The target was a type II toxin-antitoxin system RelE family toxin from Micrococcales.

Target sequence: MSDTPSEDRAGDPGAWNVEVTGPALSWFRQLPEKAAAAIVEFVTGPLADNPRRLSKPLTNELLGLRTARRGDYRVLFTLDPEQHVLYVHRIEHRSSVYKAR

Starting binder sequence: NEGLTPEELEEKRQRELRLELFRVILAVFRFKFEVTEVPKAREGFEELKGDFEKIIEGLSKLSSRTAKRLKSLAESTIKVLKEKVREVEAAN

A model of the two together, with the target as the first chain:
């Protein structure tokens, strides 16, 4: 009970590495070249610097899955706080993902 | 590099390597969906792996967090390539 936890232990922003999954690469092929380049820049820069601030949970039923917007696209990803890795699962056009839900 | 600060030179090199990485990732998309024969899969893997290794070597010389993240992205893509080659081998 006398343990004083660190105030920044749960939210260490800016230390995230980025990985893609096999399924994410399949969706990547649907992107125009300029959009794909912008998504890579977003994911490896601002998103990985503060992923929780720049995203929102998809739903309570999909705990761990988060979504972030970049232009007309959204990136679906999860975080592994123990390894400090951001896993990209999908990159989709915003309107088609919205309709599919 | 004439008149550029060390930081500006690093950012320029990072942008160049990011563009190269993106083009190799697009080549992985074609490989993933088009290659079904074991000799082609092995040859294509070695060629693409070589391309990624050159990019990773360049990124390893940079100190930015973005360069480290680009390196991690390249390494995870190589893992996806290895998985595809194993799938082709298992199907034959």
């Amino acid at each position: 009970m006398s343990d004083t936890p660190s105030e920044d232990r749960a939210g260490d922003p800016g230390a995230w590495n980025v990985e893609v999954t096999g399924p994410a690469l399949s969706w990547f092929r649907q992107l125009p070249e300029k959009a794909a380049a912008a998504i890579v820049e977003f994911v490896t820069g601002p998103l990985a610097d503060n992923p929780r601030r720049l995203s929102k949970p998809l739903t309570n039923e999909l705990l761990g899955l988060r979504t972030a917007r970049r232009g007309d696209y959204r990136v679906l990803f999860t975080l592994d706080p123990e390894q400090h890795v951001l896993y990209v699962h999908r990159i989709e056009h915003r309107s088609s993902v919205y309709k599919a839900r | 590099n004439e008149g550029l600060t060390p930081e500006e030179l690093e950012e320029k090199r990072q942008r160049e390597l990011r563009l190269e990485l993106f083009r190799v990732i697009l080549a992985v998309f074609r490989f993933k969906f088009e290659v079904t024969e074991v000799p082609k899969a092995r040859e294509g893997f070695e060629e693409l792996k070589g391309d990624f290794e050159k990019i990773i070597e360049g990124l390893s010389k940079l100190s930015s967090r973005t360069a480290k993240r680009l390196k991690s992205l390249a390494e995870s893509t190589i893992k996806v390539l290895k998985e595809k080659v194993r799938e082709v081998e298992a199907a034959n």

All structures and binding effects described here were computed rather than measured in a laboratory.

The first step, Phe29Ala in the binder's helix 1, was predicted to strengthen binding greatly. Phenylalanine had rested against target Leu25, Phe28 and Arg29. Alanine still reached Leu25 and Arg29, while binder Leu26, Arg30 and Lys32 gained packing against target Phe28, Arg29 and Gly22, respectively. The bulky ring had probably held its neighbours away from the target helix. This variant became the reference, the best design so far and the basis for further replacements.

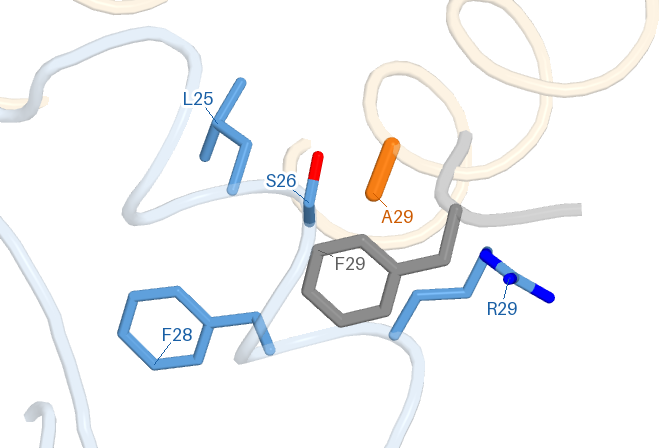
Phe29Ala is shown with the old side chain in gray, the new one in orange, and target Leu25, Ser26, Phe28 and Arg29 in blue. In every panel, a dashed line is a polar contact in that particular model; only those that persist from model to model count as bonds in the text.

With Pro6Lys+Phe33Ser+Ser72Thr, predicted affinity decreased. Binder position 6 had no lasting target contact either way. Ser33 only grazed target Arg29, where phenylalanine had packed, although binder Glu34 gained a salt bridge to that arginine. In helix 3, Thr72 stayed against target Asn17 but lost serine's hydrogen bond to the target Val18 backbone. Either loss may have contributed, and the reference was kept.

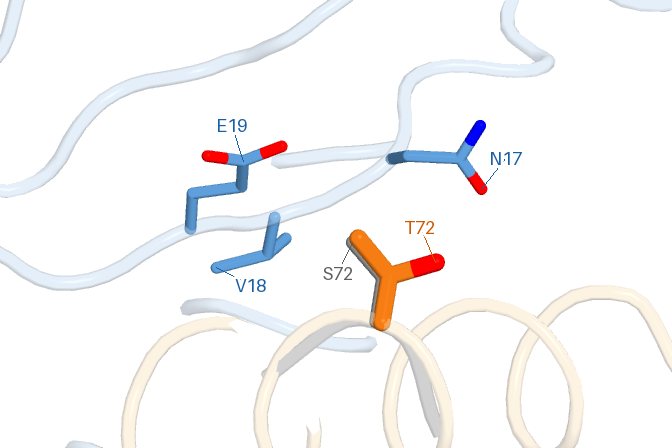
Ser72Thr is shown beside target Asn17, Val18 and Glu19.

Arg18Asn+Leu73Met was predicted to bind far worse and was dropped. Binder Arg18 had touched target Glu41, while binder Leu73 had lain against target Val20 and shared a backbone hydrogen bond with target Val18. The variant could not be placed reliably on the target, so its contacts were unknown. Flexible methionine may have fitted the target strand less snugly than branched leucine, but the two effects could not be separated.

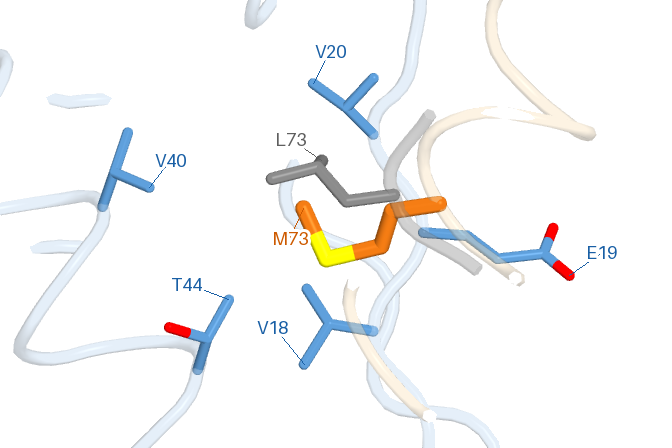
Leu73Met is overlaid on the reference pose near target Val18, Glu19, Val20, Val40 and Thr44.

Lys79Arg, in helix 3, left predicted affinity essentially unchanged. Lysine had scarcely reached target Glu19, whereas arginine formed a salt bridge with it. Such pairs often gain little because both charges must give up contact with water. The reference retained lysine.

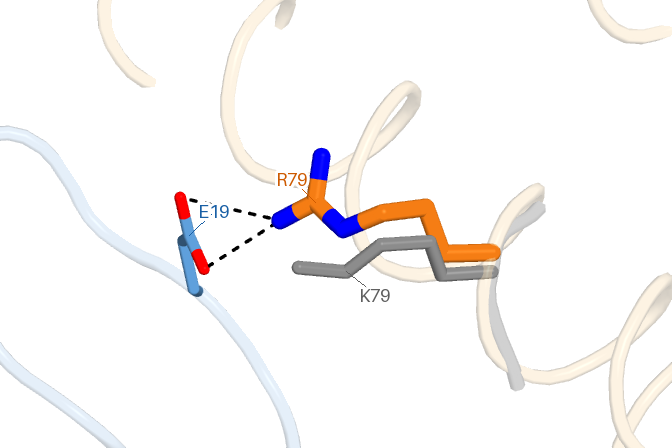
Lys79Arg is shown with target Glu19.

The next step, Phe22Trp+Ala29Gln+Lys79Asn, made the modelled interface deteriorate sharply, and no dependable binding position emerged. In the reference, which was kept, binder Phe22 lay against target Glu33, Ala36 and Ala37, and binder Ala29 against target Leu25 and Arg29. Enlarging both may have crowded helix 1 off the target, whereas binder Lys79 had little contact to lose.

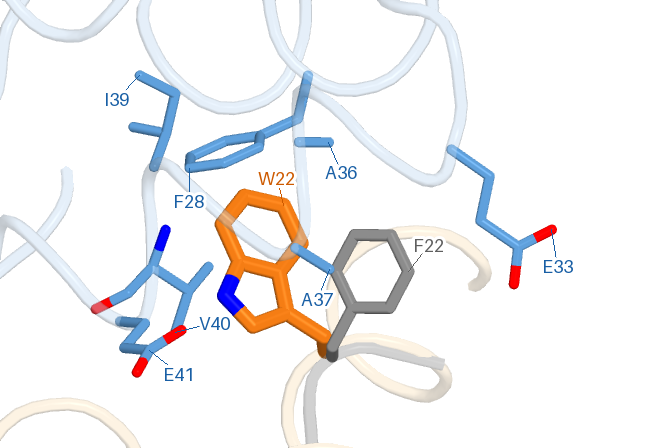
Phe22Trp is overlaid on the reference pose among target Phe28, Glu33, Ala36, Ala37, Ile39, Val40 and Glu41.

Ala29Glu alone was predicted to weaken binding greatly, leaving the bound arrangement uncertain. Alanine's place against target Leu25 and Arg29 apparently had little room for a longer, charged side chain, even with an opposite charge nearby. Together with the phenylalanine result, this pointed to a preference for a small residue, and alanine stayed.

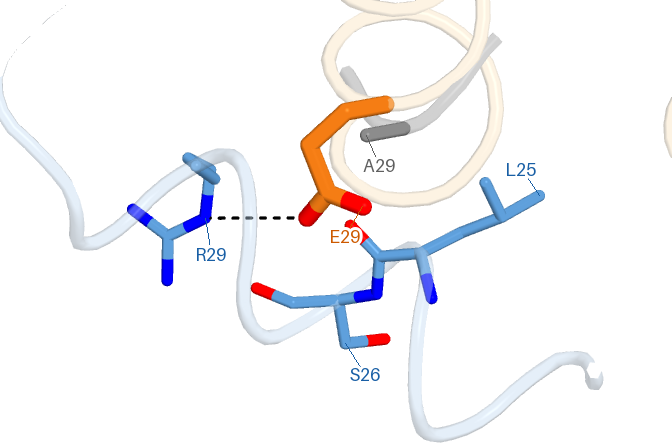
Ala29Glu is shown with target Leu25, Ser26 and Arg29.

For Arg69Leu+Ser72Asn, predicted affinity was far lower, and the pair was discarded without yielding a reliable complex. Binder Arg69 had hydrogen-bonded to the backbones of target Trp16, Thr44 and Gly45, packed against target Val18, Thr44 and Ala48, and formed a salt bridge with target Asp49. A leucine side chain can supply none of those polar links. That was a plausible cause, though Asn72 may also have disturbed serine's bond to target Val18.

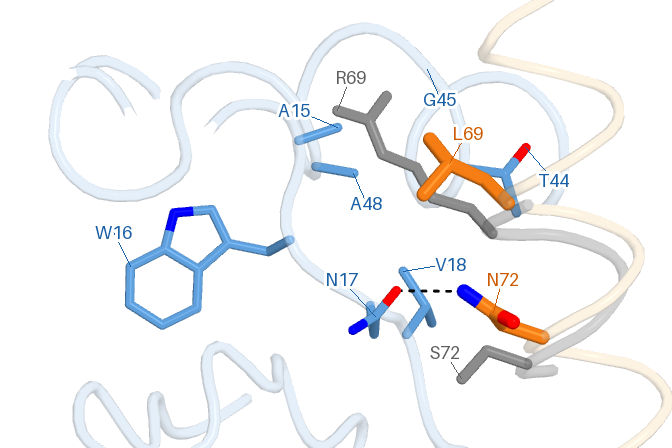
Arg69Leu+Ser72Asn is shown with target Ala15, Trp16, Asn17, Val18, Thr44, Gly45 and Ala48.

Phe22Ile+Ser76Leu+Thr77Met was predicted to bind much worse and was set aside, its contacts unresolved. Binder Ser76 had sat against target Glu19 and hydrogen-bonded to the target Val20 backbone, while binder Thr77 had brushed target Val20 and Leu25. Losing a hydroxyl bond and adding bulk so near the strand may have displaced helix 3. The part played by Ile22 was unknown.

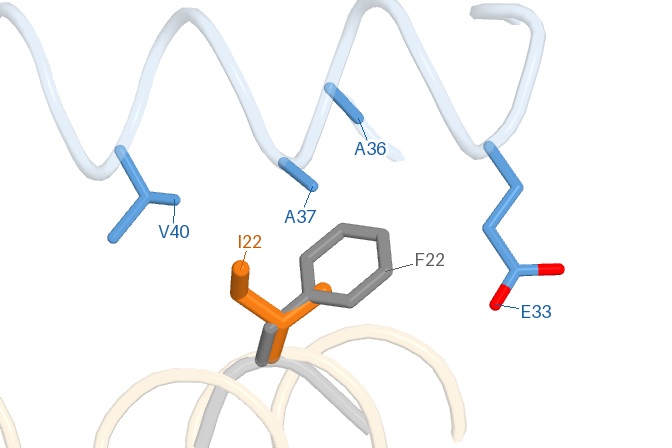
Phe22Ile is overlaid on the reference pose beside target Glu33, Ala36, Ala37 and Val40.

After Arg18His+Arg65Ser+Ser72Tyr, the modelled interface deteriorated. Binder His18 touched target Val40 as well as Glu41, and Ser65 lost arginine's faint contact with target Asp12 and Ala15. Binder Tyr72 spread over target Asn17, Val18, Glu19 and Val85 and hydrogen-bonded to Glu19. However, binder Leu73 and Ser76 lost their hydrogen bonds to the target backbone, and binder Val80 left target Thr21. The added packing apparently could not offset a looser hold on the strand, and the reference stood.

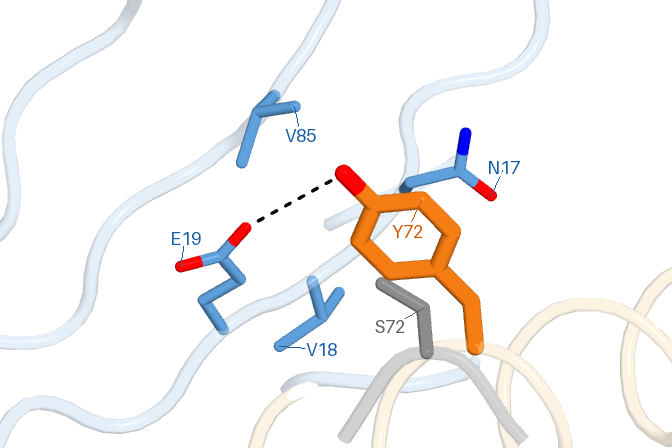
Ser72Tyr is shown with target Asn17, Val18, Glu19 and Val85.

Leu70Phe+Ser72Met decreased predicted affinity steeply and was not kept. Binder Leu70 had rested on target Thr44, and binder Ser72 had engaged target Asn17 and Val18. No trustworthy placement was found, so crowding by the two larger side chains remained only a possible explanation.

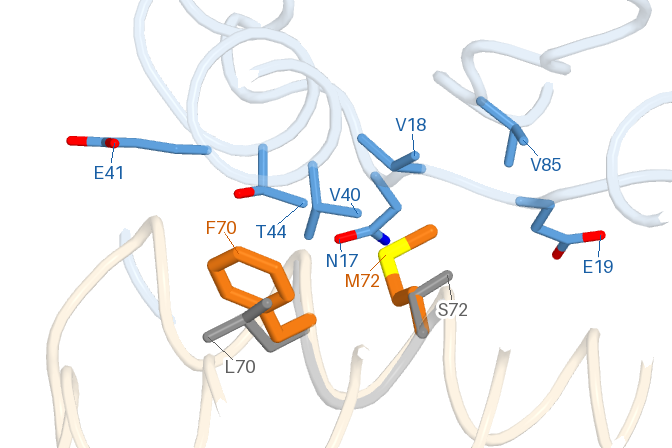
Leu70Phe+Ser72Met is overlaid on the reference pose near target Asn17, Val18, Glu19, Val40, Glu41, Thr44 and Val85.

Phe33Asp+Arg69Ser+Ser76Ile was predicted to weaken binding severely, gave no well-defined complex and was dropped. Serine is too short to reproduce the network around binder Arg69, and isoleucine lacks the hydroxyl that linked binder Ser76 to target Val20. Those changes could have masked any effect of Asp33 near target Arg29.

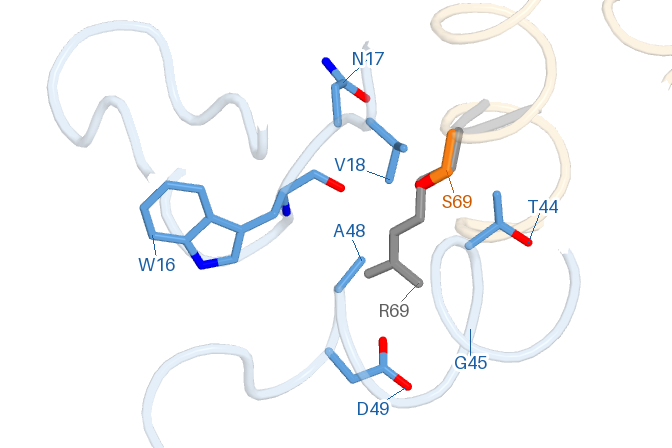
Arg69Ser is overlaid on the reference pose among target Trp16, Asn17, Val18, Thr44, Gly45, Ala48 and Asp49.

With Val28Ala+Phe33Asp+Lys79Arg, predicted affinity increased. Where phenylalanine had simply packed against target Arg29, binder Asp33 formed a salt bridge, and it also hydrogen-bonded to target Ser26. Binder Glu34 and Arg79 paired with target Arg29 and Glu19, respectively. Binder Lys32 gained a hydrogen bond to target Ser26, and binder Thr77 settled against target Leu25. Meanwhile, binder Ala28 lost valine's marginal contact with that leucine, and binder Ser72 lost its bond to target Val18. Better charge matching was a likely explanation, although Lys79Arg alone had been neutral and neither of the others was isolated. All three entered the reference.

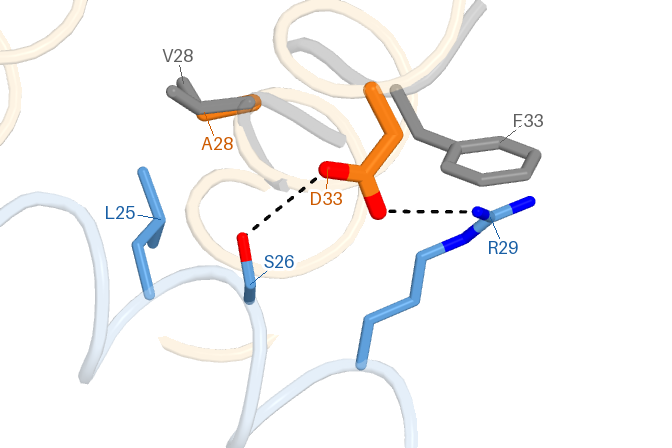
Val28Ala+Phe33Asp is shown with target Leu25, Ser26 and Arg29.

Phe22Pro+Thr77Ser was predicted to bind better than that new reference. Binder Pro22 kept phenylalanine's contacts with target Ala36 and Ala37 and exchanged target Glu33 for Val40. Binder Arg23, Leu26 and Ala28 gained packing against target Glu33, Ala36 and Leu25, respectively. Binder Ser77 gave up threonine's contact with target Leu25 and only skimmed target Val20. Binder Arg30 also eased off target Arg29, and hydrogen bonds from binder Asp33 to target Ser26 and from binder Arg69 to target Gly45 disappeared. Proline often strains a helix, but its compact ring may have suited this nonpolar patch. Both replacements were carried forward, their shares of the gain unknown.

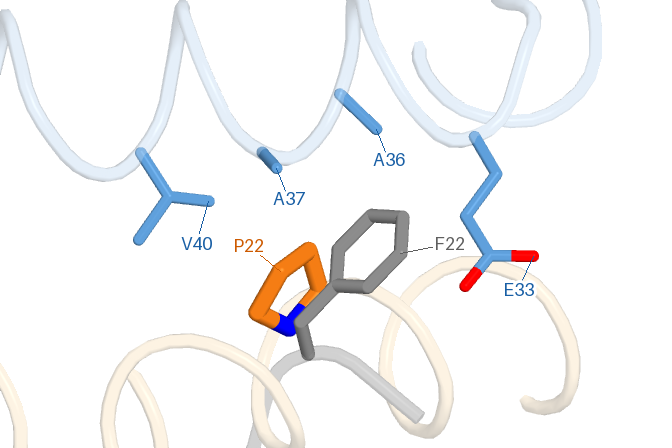
Phe22Pro is shown with target Glu33, Ala36, Ala37 and Val40.

Arg65Met+Leu81Asp gave far lower predicted affinity and no reliable placement, so the reference remained. There, binder Arg65 hydrogen-bonded to the target Pro13 backbone and lay against target Gly14, while binder Leu81 touched target Leu25. Methionine removed a hydrogen bond donor and aspartate put a charge at a hydrophobic contact, either of which could have been costly.

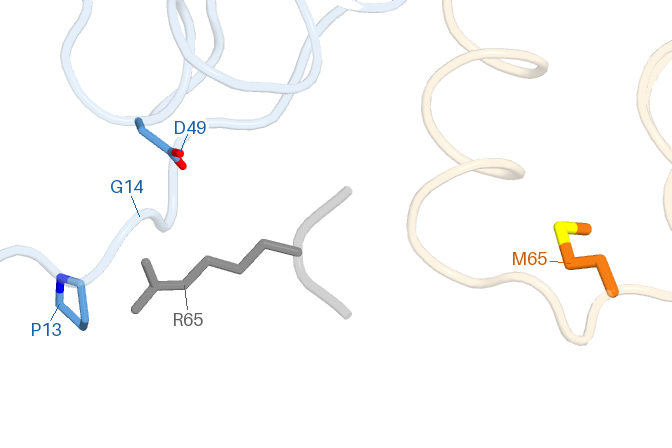
Arg65Met is overlaid on the reference pose near target Pro13, Gly14 and Asp49.

Under Glu34Phe+Arg65Met+Lys68Gln, the modelled interface deteriorated greatly, and the variant was rejected with its contacts undetermined. Binder Lys68 had hardly touched target Asn17. The likelier causes were removal of the charge that paired binder Glu34 with target Arg29, and of the bond from binder Arg65 to the target loop.

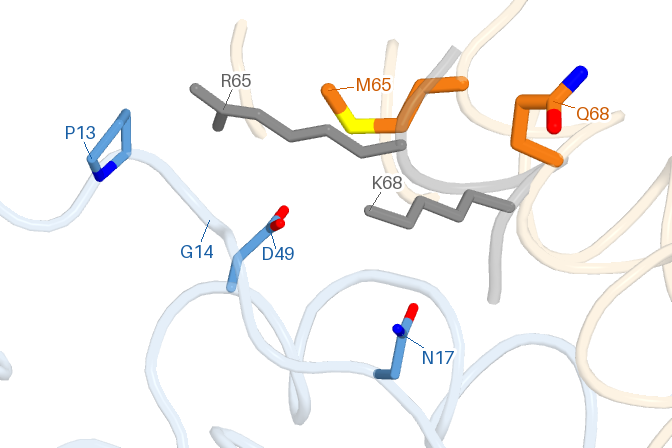
Arg65Met+Lys68Gln is overlaid on the reference pose beside target Pro13, Gly14, Asn17 and Asp49.

Arg30Met+Leu73Glu was predicted to bind far worse, produced no credible complex and was not adopted. Binder Arg30 had been peripheral, just reaching target Arg29, but binder Leu73 had nestled against target Val20 and Val40. Burying a carboxylate against those valines was probably the greater penalty, though it was not tested alone.

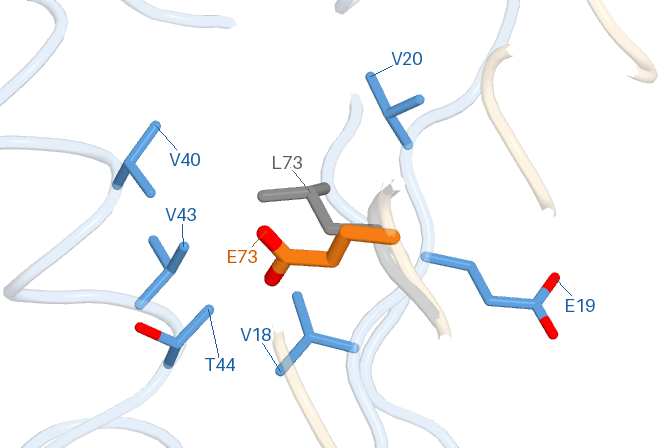
Leu73Glu is overlaid on the reference pose among target Val18, Glu19, Val20, Val40, Val43 and Thr44.

The best design overall carried Phe22Pro+Val28Ala+Phe29Ala+Phe33Asp+Thr77Ser+Lys79Arg. Its interface was modelled with confidence, and its predicted affinity was far higher than that of the starting binder.

Final binder sequence: NEGLTPEELEEKRQRELRLELPRVILAAARFKDEVTEVPKAREGFEELKGDFEKIIEGLSKLSSRTAKRLKSLAESSIRVLKEKVREVEAAN

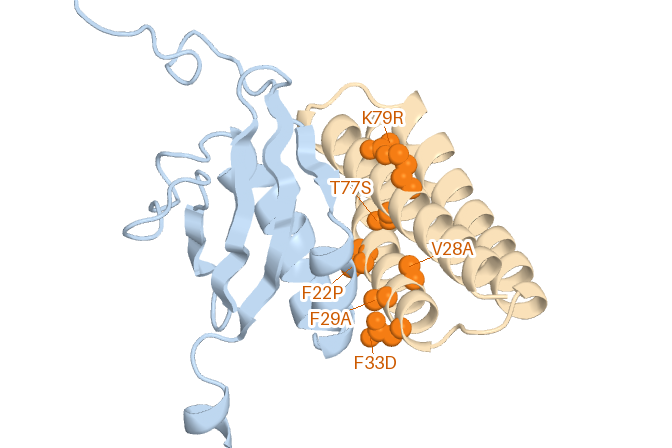
The whole final complex is shown with the target in pale blue, the binder in pale orange and the side chains that differ from the start as orange spheres.

On binder helix 1, the predictions favored compact nonpolar residues against the target's helices. Alanine at position 29 was the clearest case, while proline at 22 was supported only as part of a pair. Binder Ile25 and Leu26 covered target Phe28. Around them lay complementary charges, with binder Asp33 and Glu34 facing target Arg29 and binder Arg23 facing target Glu33.

On helix 3, the favored design kept arginines at 65 and 69 to hydrogen-bond with the target backbone, the latter also pairing with target Asp49. It held hydrophobic side chains at 70, 73, 80 and 81, and small serines at 72 and 76 beside the target strand. The predictions argued against a large or acidic residue at binder position 29. Less directly, since those replacements came in groups, they also argued against bulk at 72 or 76, acids at 73 or 81, and the loss of either backbone-binding arginine.